Q: The target is a DUF2007 domain-containing protein from the TACK group: MEVILYVKRENAEKLRNILLKDEVVSKANVIFKDAETMDKEGFYIRVMGDEEQCKKAIELSKDLAEEVTGEEREKILEIMRKEDEEMLSGFSGVFR

The starting antibody Fv, with heavy (HC) and light (LC) chains each numbered sequentially, is: VH: QVQLVQSGAEVKKPGSSVKVSCKASGGTYNYRIDMWVRQAPGQGLEYLGYILDQMGKINYNEKFKGRVTITADKSTSTAYMELSSLRSEDTAVYYCARLEYSYDYPGEWYWGQGTMVTVSS VL: DVVMTQSPLSLPVTLGQPASISCRSSQSLVDDDGNTVLSWFQQRPGQSPRRLIFKVSNRDSGVPDRFSGSGSGTDFTLKISRVEAEDVGVYYCMQSMENPYTFGQGTKLEIK

This is the structural model for those sequences.
Amino acid sequence: MEVILYVKRENAEKLRNILLKDEVVSKANVIFKDAETMDKEGFYIRVMGDEEQCKKAIELSKDLAEEVTGEEREKILEIMRKEDEEMLSGFSGVFR
Amino acid sequence: QVQLVQSGAEVKKPGSSVKVSCKASGGTYNYRIDMWVRQAPGQGLEYLGYILDQMGKINYNEKFKGRVTITADKSTSTAYMELSSLRSEDTAVYYCARLEYSYDYPGEWYWGQGTMVTVSS
Amino acid sequence: DVVMTQSPLSLPVTLGQPASISCRSSQSLVDDDGNTVLSWFQQRPGQSPRRLIFKVSNRDSGVPDRFSGSGSGTDFTLKISRVEAEDVGVYYCMQSMENPYTFGQGTKLEIK
């Protein structure tokens, strides 16, 4: 399962450290992407893991970030999945 | 920066197994590819395989099919390569390499110091 | 398997002079997206390998601009415009188009 968060640039480093130090969330995949791709300041954060990991990531981030839902979530996930597919189809190019 | 430290040298008998570890420090929560290569004494480089655990991708060199197992432990930031049914031809320095990849920035490869595995009777 | 053939295998060079290493693949290294997936690695004496160049001509971070890569299809070249003492080592090309990924035999660069 996956959750998308949005964090302003000024809070990104603090949030990253919080998520890195948590024993539950640190076992999930947590990927940052610059929100410029959606003409926004800051970062999107994709959390990929089980229900407990994703729920814990939302809880830990509530004071610093917002959960992204609806159409915005679908748009950013489409962009991220397309980039994943490009990486996977050209894994030969992963040695970028 | 990311620093990779591999487990120490090992001397093994033919038919046994070896498991080499590669622990990273200073990494981020980006995509991580852990690749393994080896180098027999006085020889060139040979690819063993890689793991991109975050996308569920594992790739092995078919030459080693059934003998090599590559795994990763996210909680300790450690990758492992296990080679079974060892032969004298498996005597080599085993290297791990990690790429941390992000959507926005080209990644950089980091290399471990190498682990000498000697297979002798 | 894709065979990667390097030439020369030994390359003595005078300091400050150019060096050129050839690599040929037994099949095209162009993927479905049009990328040519050929990398160059350097291994200095007693050290781990280091990637210098990916996708034929793209230098990795921290690689001096005296290193350049070129080529297409099956024929590739690594050039050092002016060899320095720190460039001593073995150079490998690598294809990552088809499993198993394979390296060339290596080219040992020495200062004469």

A: All structures and mutation effects here come from computational prediction, not measurement.

Q: Is the HC Y101R + HC S102I + LC Y101F variant a weaker or stronger partner for the target?

A: Weaker, the prediction suggests. Originally, HC Tyr101 rests against target Met87, HC Ser102 grazes target Phe32, and LC Tyr101 meets target Phe91. The variant cannot be placed reliably, so the cause is unclear.

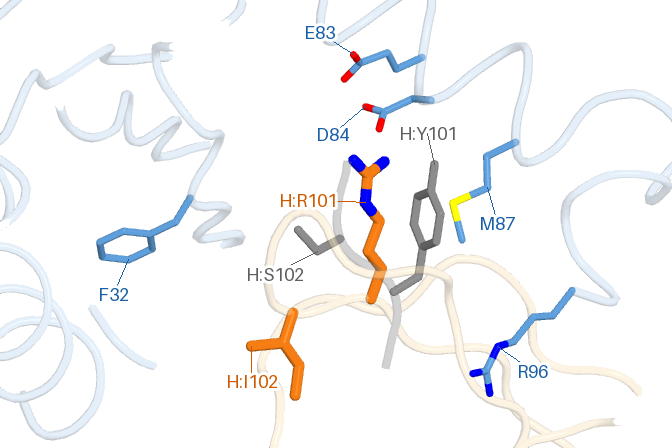
HC Y101R + HC S102I near target Phe32 and Met87, with old side chains gray, new ones orange and target residues blue. Dashes in these pictures mark polar contacts in a single prediction; the discussion ignores those that don't recur across predictions.

Q: Does HC Y29S + HC Y103K + HC D104E bring about stronger binding than the parent sequence?

A: No, predicted binding weakens, and the resulting arrangement is uncertain. In the parent sequence, HC Tyr29 lies against target Leu19 and Leu20, HC Tyr103 hydrogen-bonds to target Arg46 and Asp84, and HC Asp104 bonds to the target's Asp34 backbone. Losing two well-connected aromatic side chains may be costly.

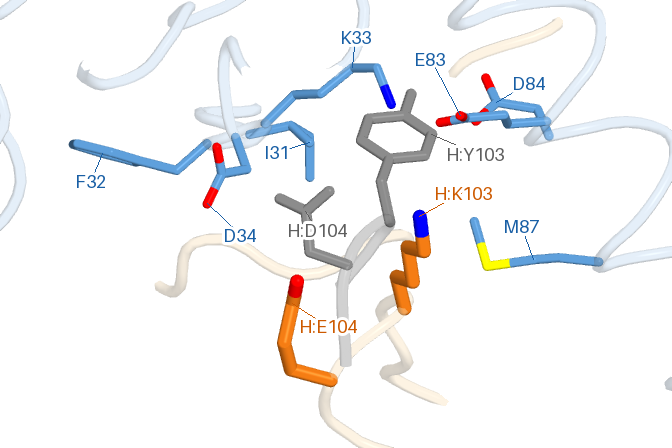
HC Y103K + HC D104E near target Lys33, Asp34 and Asp84.

Q: Would dropping HC Y103W + LC D33Q + LC F54W mean missing a better binder?

A: No, predicted binding declines. Tryptophan lacks the HC Tyr103 hydroxyl and may fit poorly among target Ile31, Lys33 and Met80. LC Asp33 normally bonds to target Ser89, while LC Phe54 has no consistent partner. Without a dependable variant structure, blame cannot be assigned.

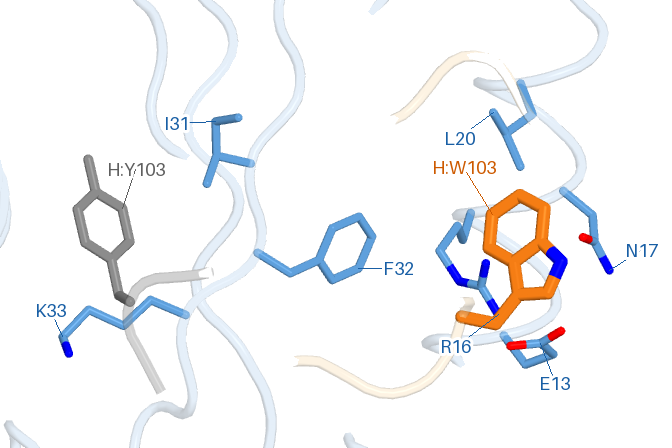
HC Y103W overlaid on the parent complex, with target Leu20, Ile31, Phe32 and Lys33.

Q: Is HC Y50F + HC M55L + LC D33T a weaker or stronger partner?

A: Stronger, by prediction, so it becomes the parent sequence. HC Phe50 keeps target Phe91 and adds Val94, a nonpolar patch that may suit a ring without a hydroxyl. HC Leu55 retains target Asp84 but gives up methionine's contacts with target Met87 and Leu88. LC Thr33 only brushes target Ser89, losing the hydrogen bond. No single mutation can be credited.

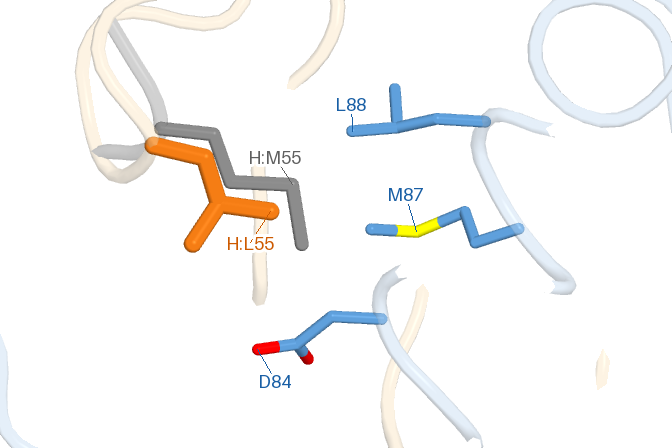
HC M55L beside target Asp84, Met87 and Leu88.

Q: Does LC D31N strengthen binding over the parent sequence?

A: Yes, stronger binding is predicted, and the mutation carries forward. LC Asp31 only skims target Ser89 and Ser92, whereas asparagine hydrogen-bonds to that Ser89. The neutral amide can donate a hydrogen bond and may sit more comfortably beside this acidic helix. Elsewhere, HC Phe50 gains target Leu88, and HC Gln54 bonds to target Asn29.

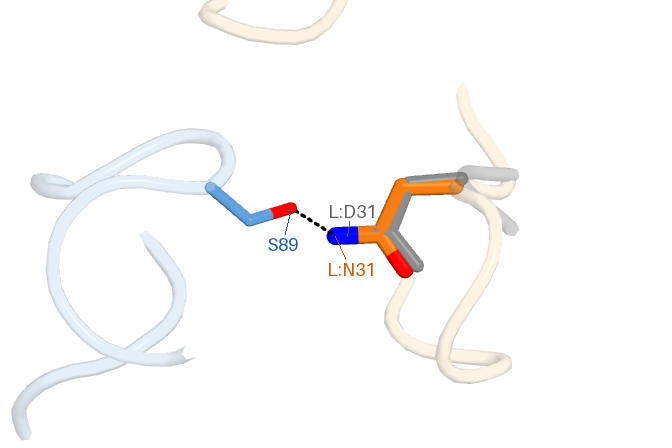
LC D31N beside target Ser89, with the earlier binder overlaid on the new complex.

Q: If I leave out HC L52F, do I miss a better binder?

A: No, predicted binding falls sharply. HC Leu52 nestles against target Met87 and Leu88; phenylalanine touches target Leu88 and Phe95, and the binder shifts. LC Asp32 gains a salt bridge to target Arg96, but HC Phe50 and HC Lys57 lose target Leu88. The ring is probably too bulky for this helix face.

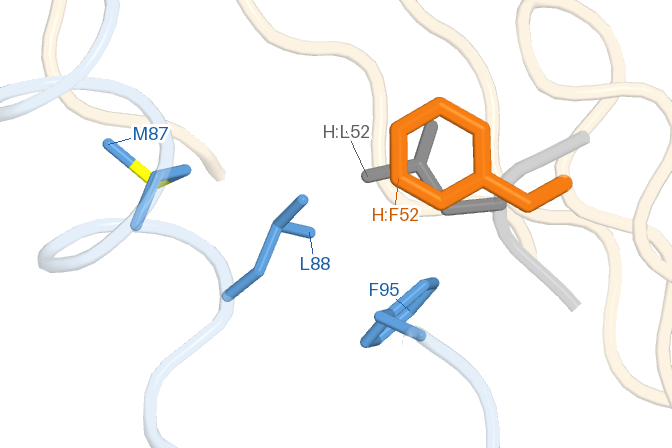
HC L52F with target Met87, Leu88 and Phe95.

Q: Does HC Y101V + LC V37L + LC K55A make a weaker or stronger partner?

A: Stronger, as modelled, and all three join the parent sequence. HC Val101 keeps target Met87 and exchanges target Phe95 for Ser92. LC Leu37 meets target Ser89 instead of Gly90. LC Ala55 sits against target Phe95, where lysine merely grazed target Val94. Smaller side chains may let this target loop settle closer, though the trial does not separate their effects.

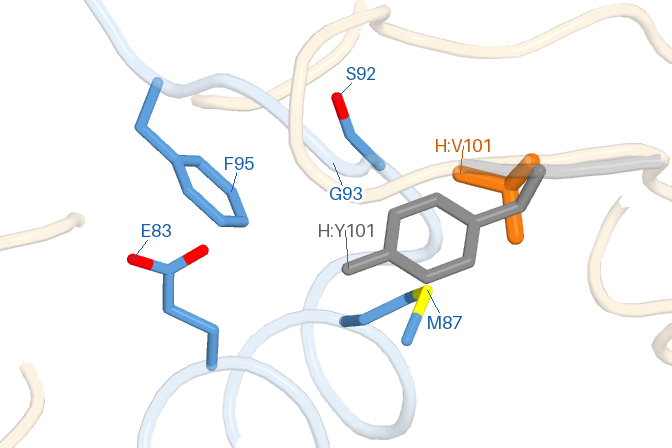
HC Y101V with target Met87, Ser92 and Phe95.

Q: Does HC N30L + HC V101L + HC Y105T improve on the parent sequence?

A: No, modelled binding weakens greatly. HC position 30 hardly reaches target Ile31 either way. HC Leu101 keeps target Met87 but loses Ser92, and HC Thr105 loses tyrosine's backbone-to-backbone hydrogen bond with target Gly93. Side-chain changes may disturb such a bond by reshaping the binder's loop.

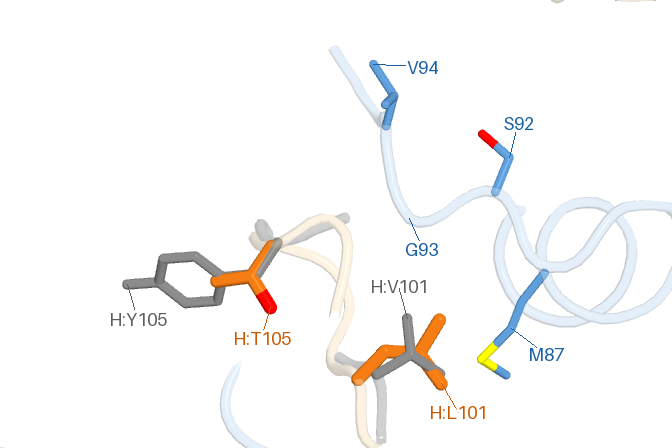
HC V101L + HC Y105T with target Met87, Ser92 and Gly93.

Q: Would skipping LC L37V mean missing a better binder?

A: No, predicted binding declines. Valine touches target Gly90 instead of Ser89, and although LC Phe54 gains target Val94, both LC Asn35 and LC Ala55 lose target Phe95. This lone reversal supports leucine, whose extra reach may position its neighbors against the loop.

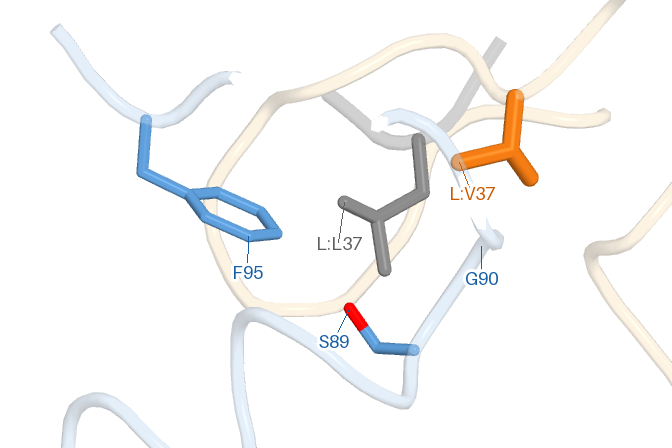
LC L37V with target Ser89, Gly90 and Phe95.

Q: Is HC Y31F + LC T33N + LC Y101F a weaker or stronger partner?

A: Much weaker, by prediction. HC Phe31 keeps its nonpolar contacts but loses the hydrogen bond to target Arg46. LC Asn33 bonds to target Ser89 in place of Glu86, and LC Phe101 touches target Ser92 as well as Phe91. The binder shifts, with HC Ile33 and HC Phe50 leaving target Leu88.

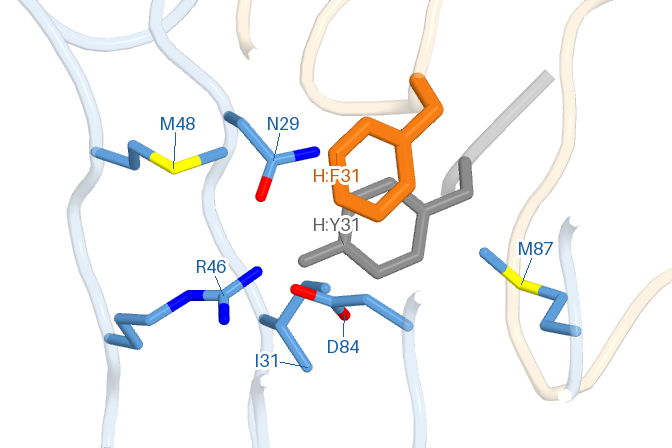
HC Y31F with target Asn29, Ile31, Arg46 and Asp84.

Q: Does HC Y31F alone give stronger binding than the parent sequence?

A: No, predicted binding is far weaker, with no trustworthy placement. HC Tyr31 lies against target Ile31, Met48 and Met87 while bonding to Arg46. Since only the hydroxyl is removed, that hydrogen bond looks like an important anchor.

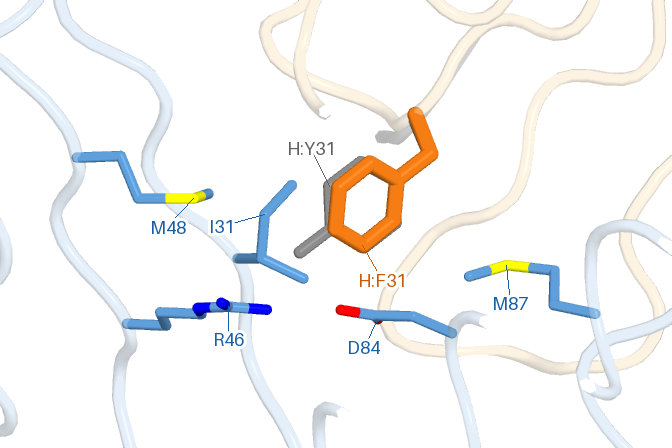
HC Y31F overlaid on the parent complex, with target Ile31, Arg46, Met48 and Met87.

Q: Would setting aside HC I33K + HC Y105K + HC P106S cost me a better binder?

A: No, expected binding drops steeply, and no reliable structure emerges. In the parent sequence, HC Ile33 contacts target Leu88 and Phe91, HC Tyr105 bonds to target Gly93, and HC Pro106 holds target Ser92 and Val94. Burying a charge and loosening the binder's loop are both plausible penalties.

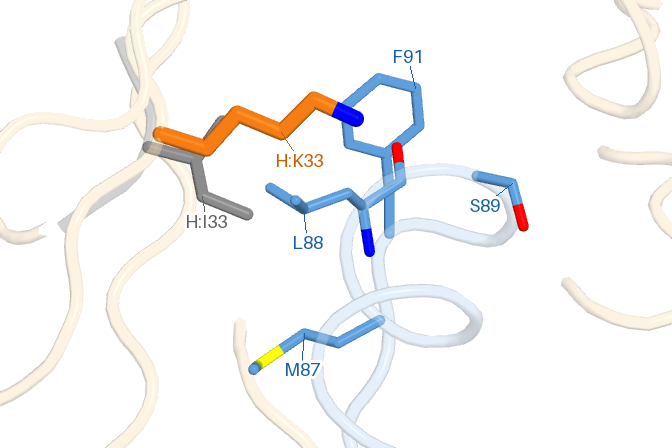
HC I33K overlaid on the parent complex, near target Leu88 and Phe91.

Q: Is the HC Q54H + LC N35Y + LC N58H variant weaker or stronger?

A: Far weaker in predicted binding. HC His54 trades glutamine's hydrogen bond with target Asn29 for one with target Asp84, while HC Tyr31 loses its bond to target Arg46. LC Tyr35 gives up a bond to target Glu86, and LC His58 loses a faint contact with target Arg96. The new contacts apparently cannot replace the old polar network.

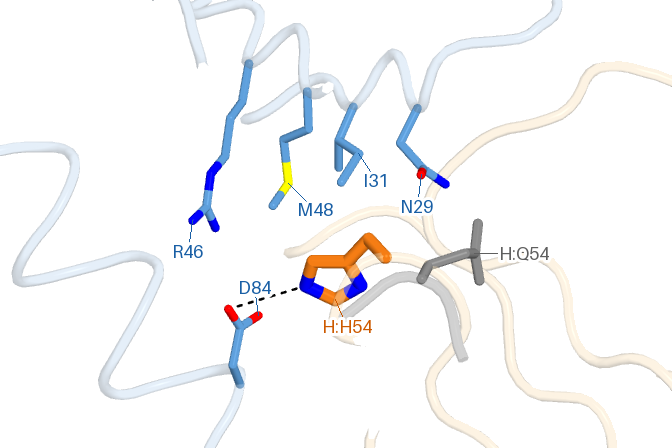
HC Q54H with target Asn29, Arg46 and Asp84.

Q: Does HC S102G + LC A55V + LC Y101W bind more strongly than the parent sequence?

A: No, computed binding is much weaker. HC position 102 stays marginal, and LC Val55 loses alanine's contact with target Phe95. LC Trp101 keeps target Phe91 and adds a bond to Ser92, but the binder moves and HC Phe50 loses target Leu88 and Phe91. The larger side chains may crowd the target loop.

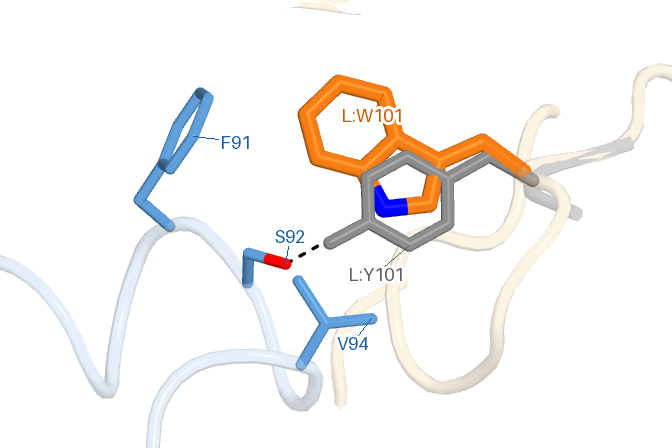
LC Y101W with target Phe91, Ser92 and Val94, the earlier binder overlaid on the new complex.

Q: Would omitting HC D104E + HC Y105R + LC F54Y mean missing a better binder?

A: No, predicted binding declines sharply. HC Glu104 preserves the bond to the target's Asp34 backbone but loses target Lys33. HC Arg105 lacks the backbone bond to target Gly93, and LC Tyr54 meets target Val94 instead of Ser92. HC Lys57 also loses its salt bridge with target Glu85. Which mutation matters most is unresolved.

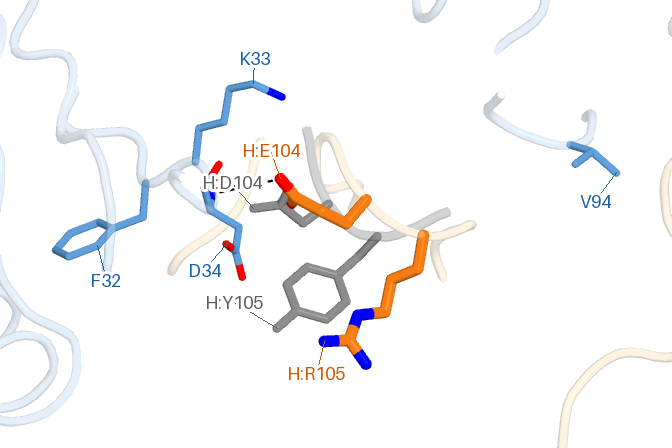
HC D104E + HC Y105R with target Lys33, Asp34 and Val94.

Q: Which design comes out best overall?

A: The one carrying HC Y50F + HC M55L + HC Y101V + LC D31N + LC D33T + LC V37L + LC K55A. It has a confidently modelled interface and is predicted to bind far better than the start: VH: QVQLVQSGAEVKKPGSSVKVSCKASGGTYNYRIDMWVRQAPGQGLEYLGFILDQLGKINYNEKFKGRVTITADKSTSTAYMELSSLRSEDTAVYYCARLEVSYDYPGEWYWGQGTMVTVSS VL: DVVMTQSPLSLPVTLGQPASISCRSSQSLVNDTGNTLLSWFQQRPGQSPRRLIFAVSNRDSGVPDRFSGSGSGTDFTLKISRVEAEDVGVYYCMQSMENPYTFGQGTKLEIK

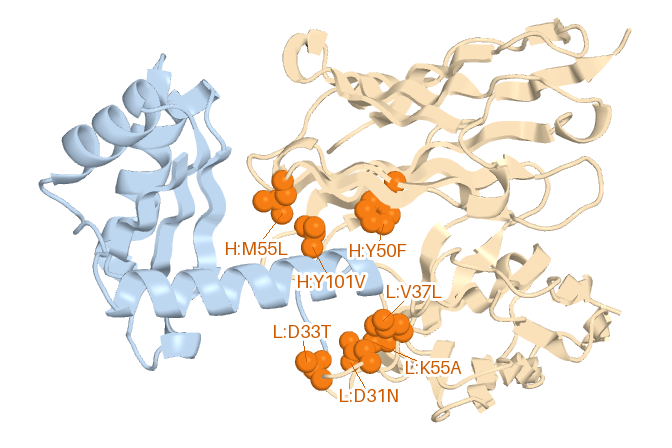
The final complex, with the target pale blue, the binder pale orange and mutated side chains as orange spheres.

Q: What does this target want from a binder?

A: The predictions favor a nonpolar cradle for target Leu88 and Phe91, including HC Ile33, HC Phe50, HC Leu52 and LC Tyr101. Beside it, they favor tyrosines at HC 31 and 103, whose rings cover target Ile31 and whose hydroxyls reach target Arg46. HC Asp104 and HC Tyr105 secure the target's backbone.

Neutral polar LC Asn31, Thr33 and Asn35 suit target Glu86, LC Leu37 suits target Ser89, and compact HC Val101 and LC Ala55 fit the adjoining target loop.

Single mutations argue against phenylalanine at HC 31 or 52, aspartate at LC 31 and valine at LC 37. The predictions also disfavor new positive charges at HC 33, 101, 103 and 105, though that evidence comes only from combined mutations.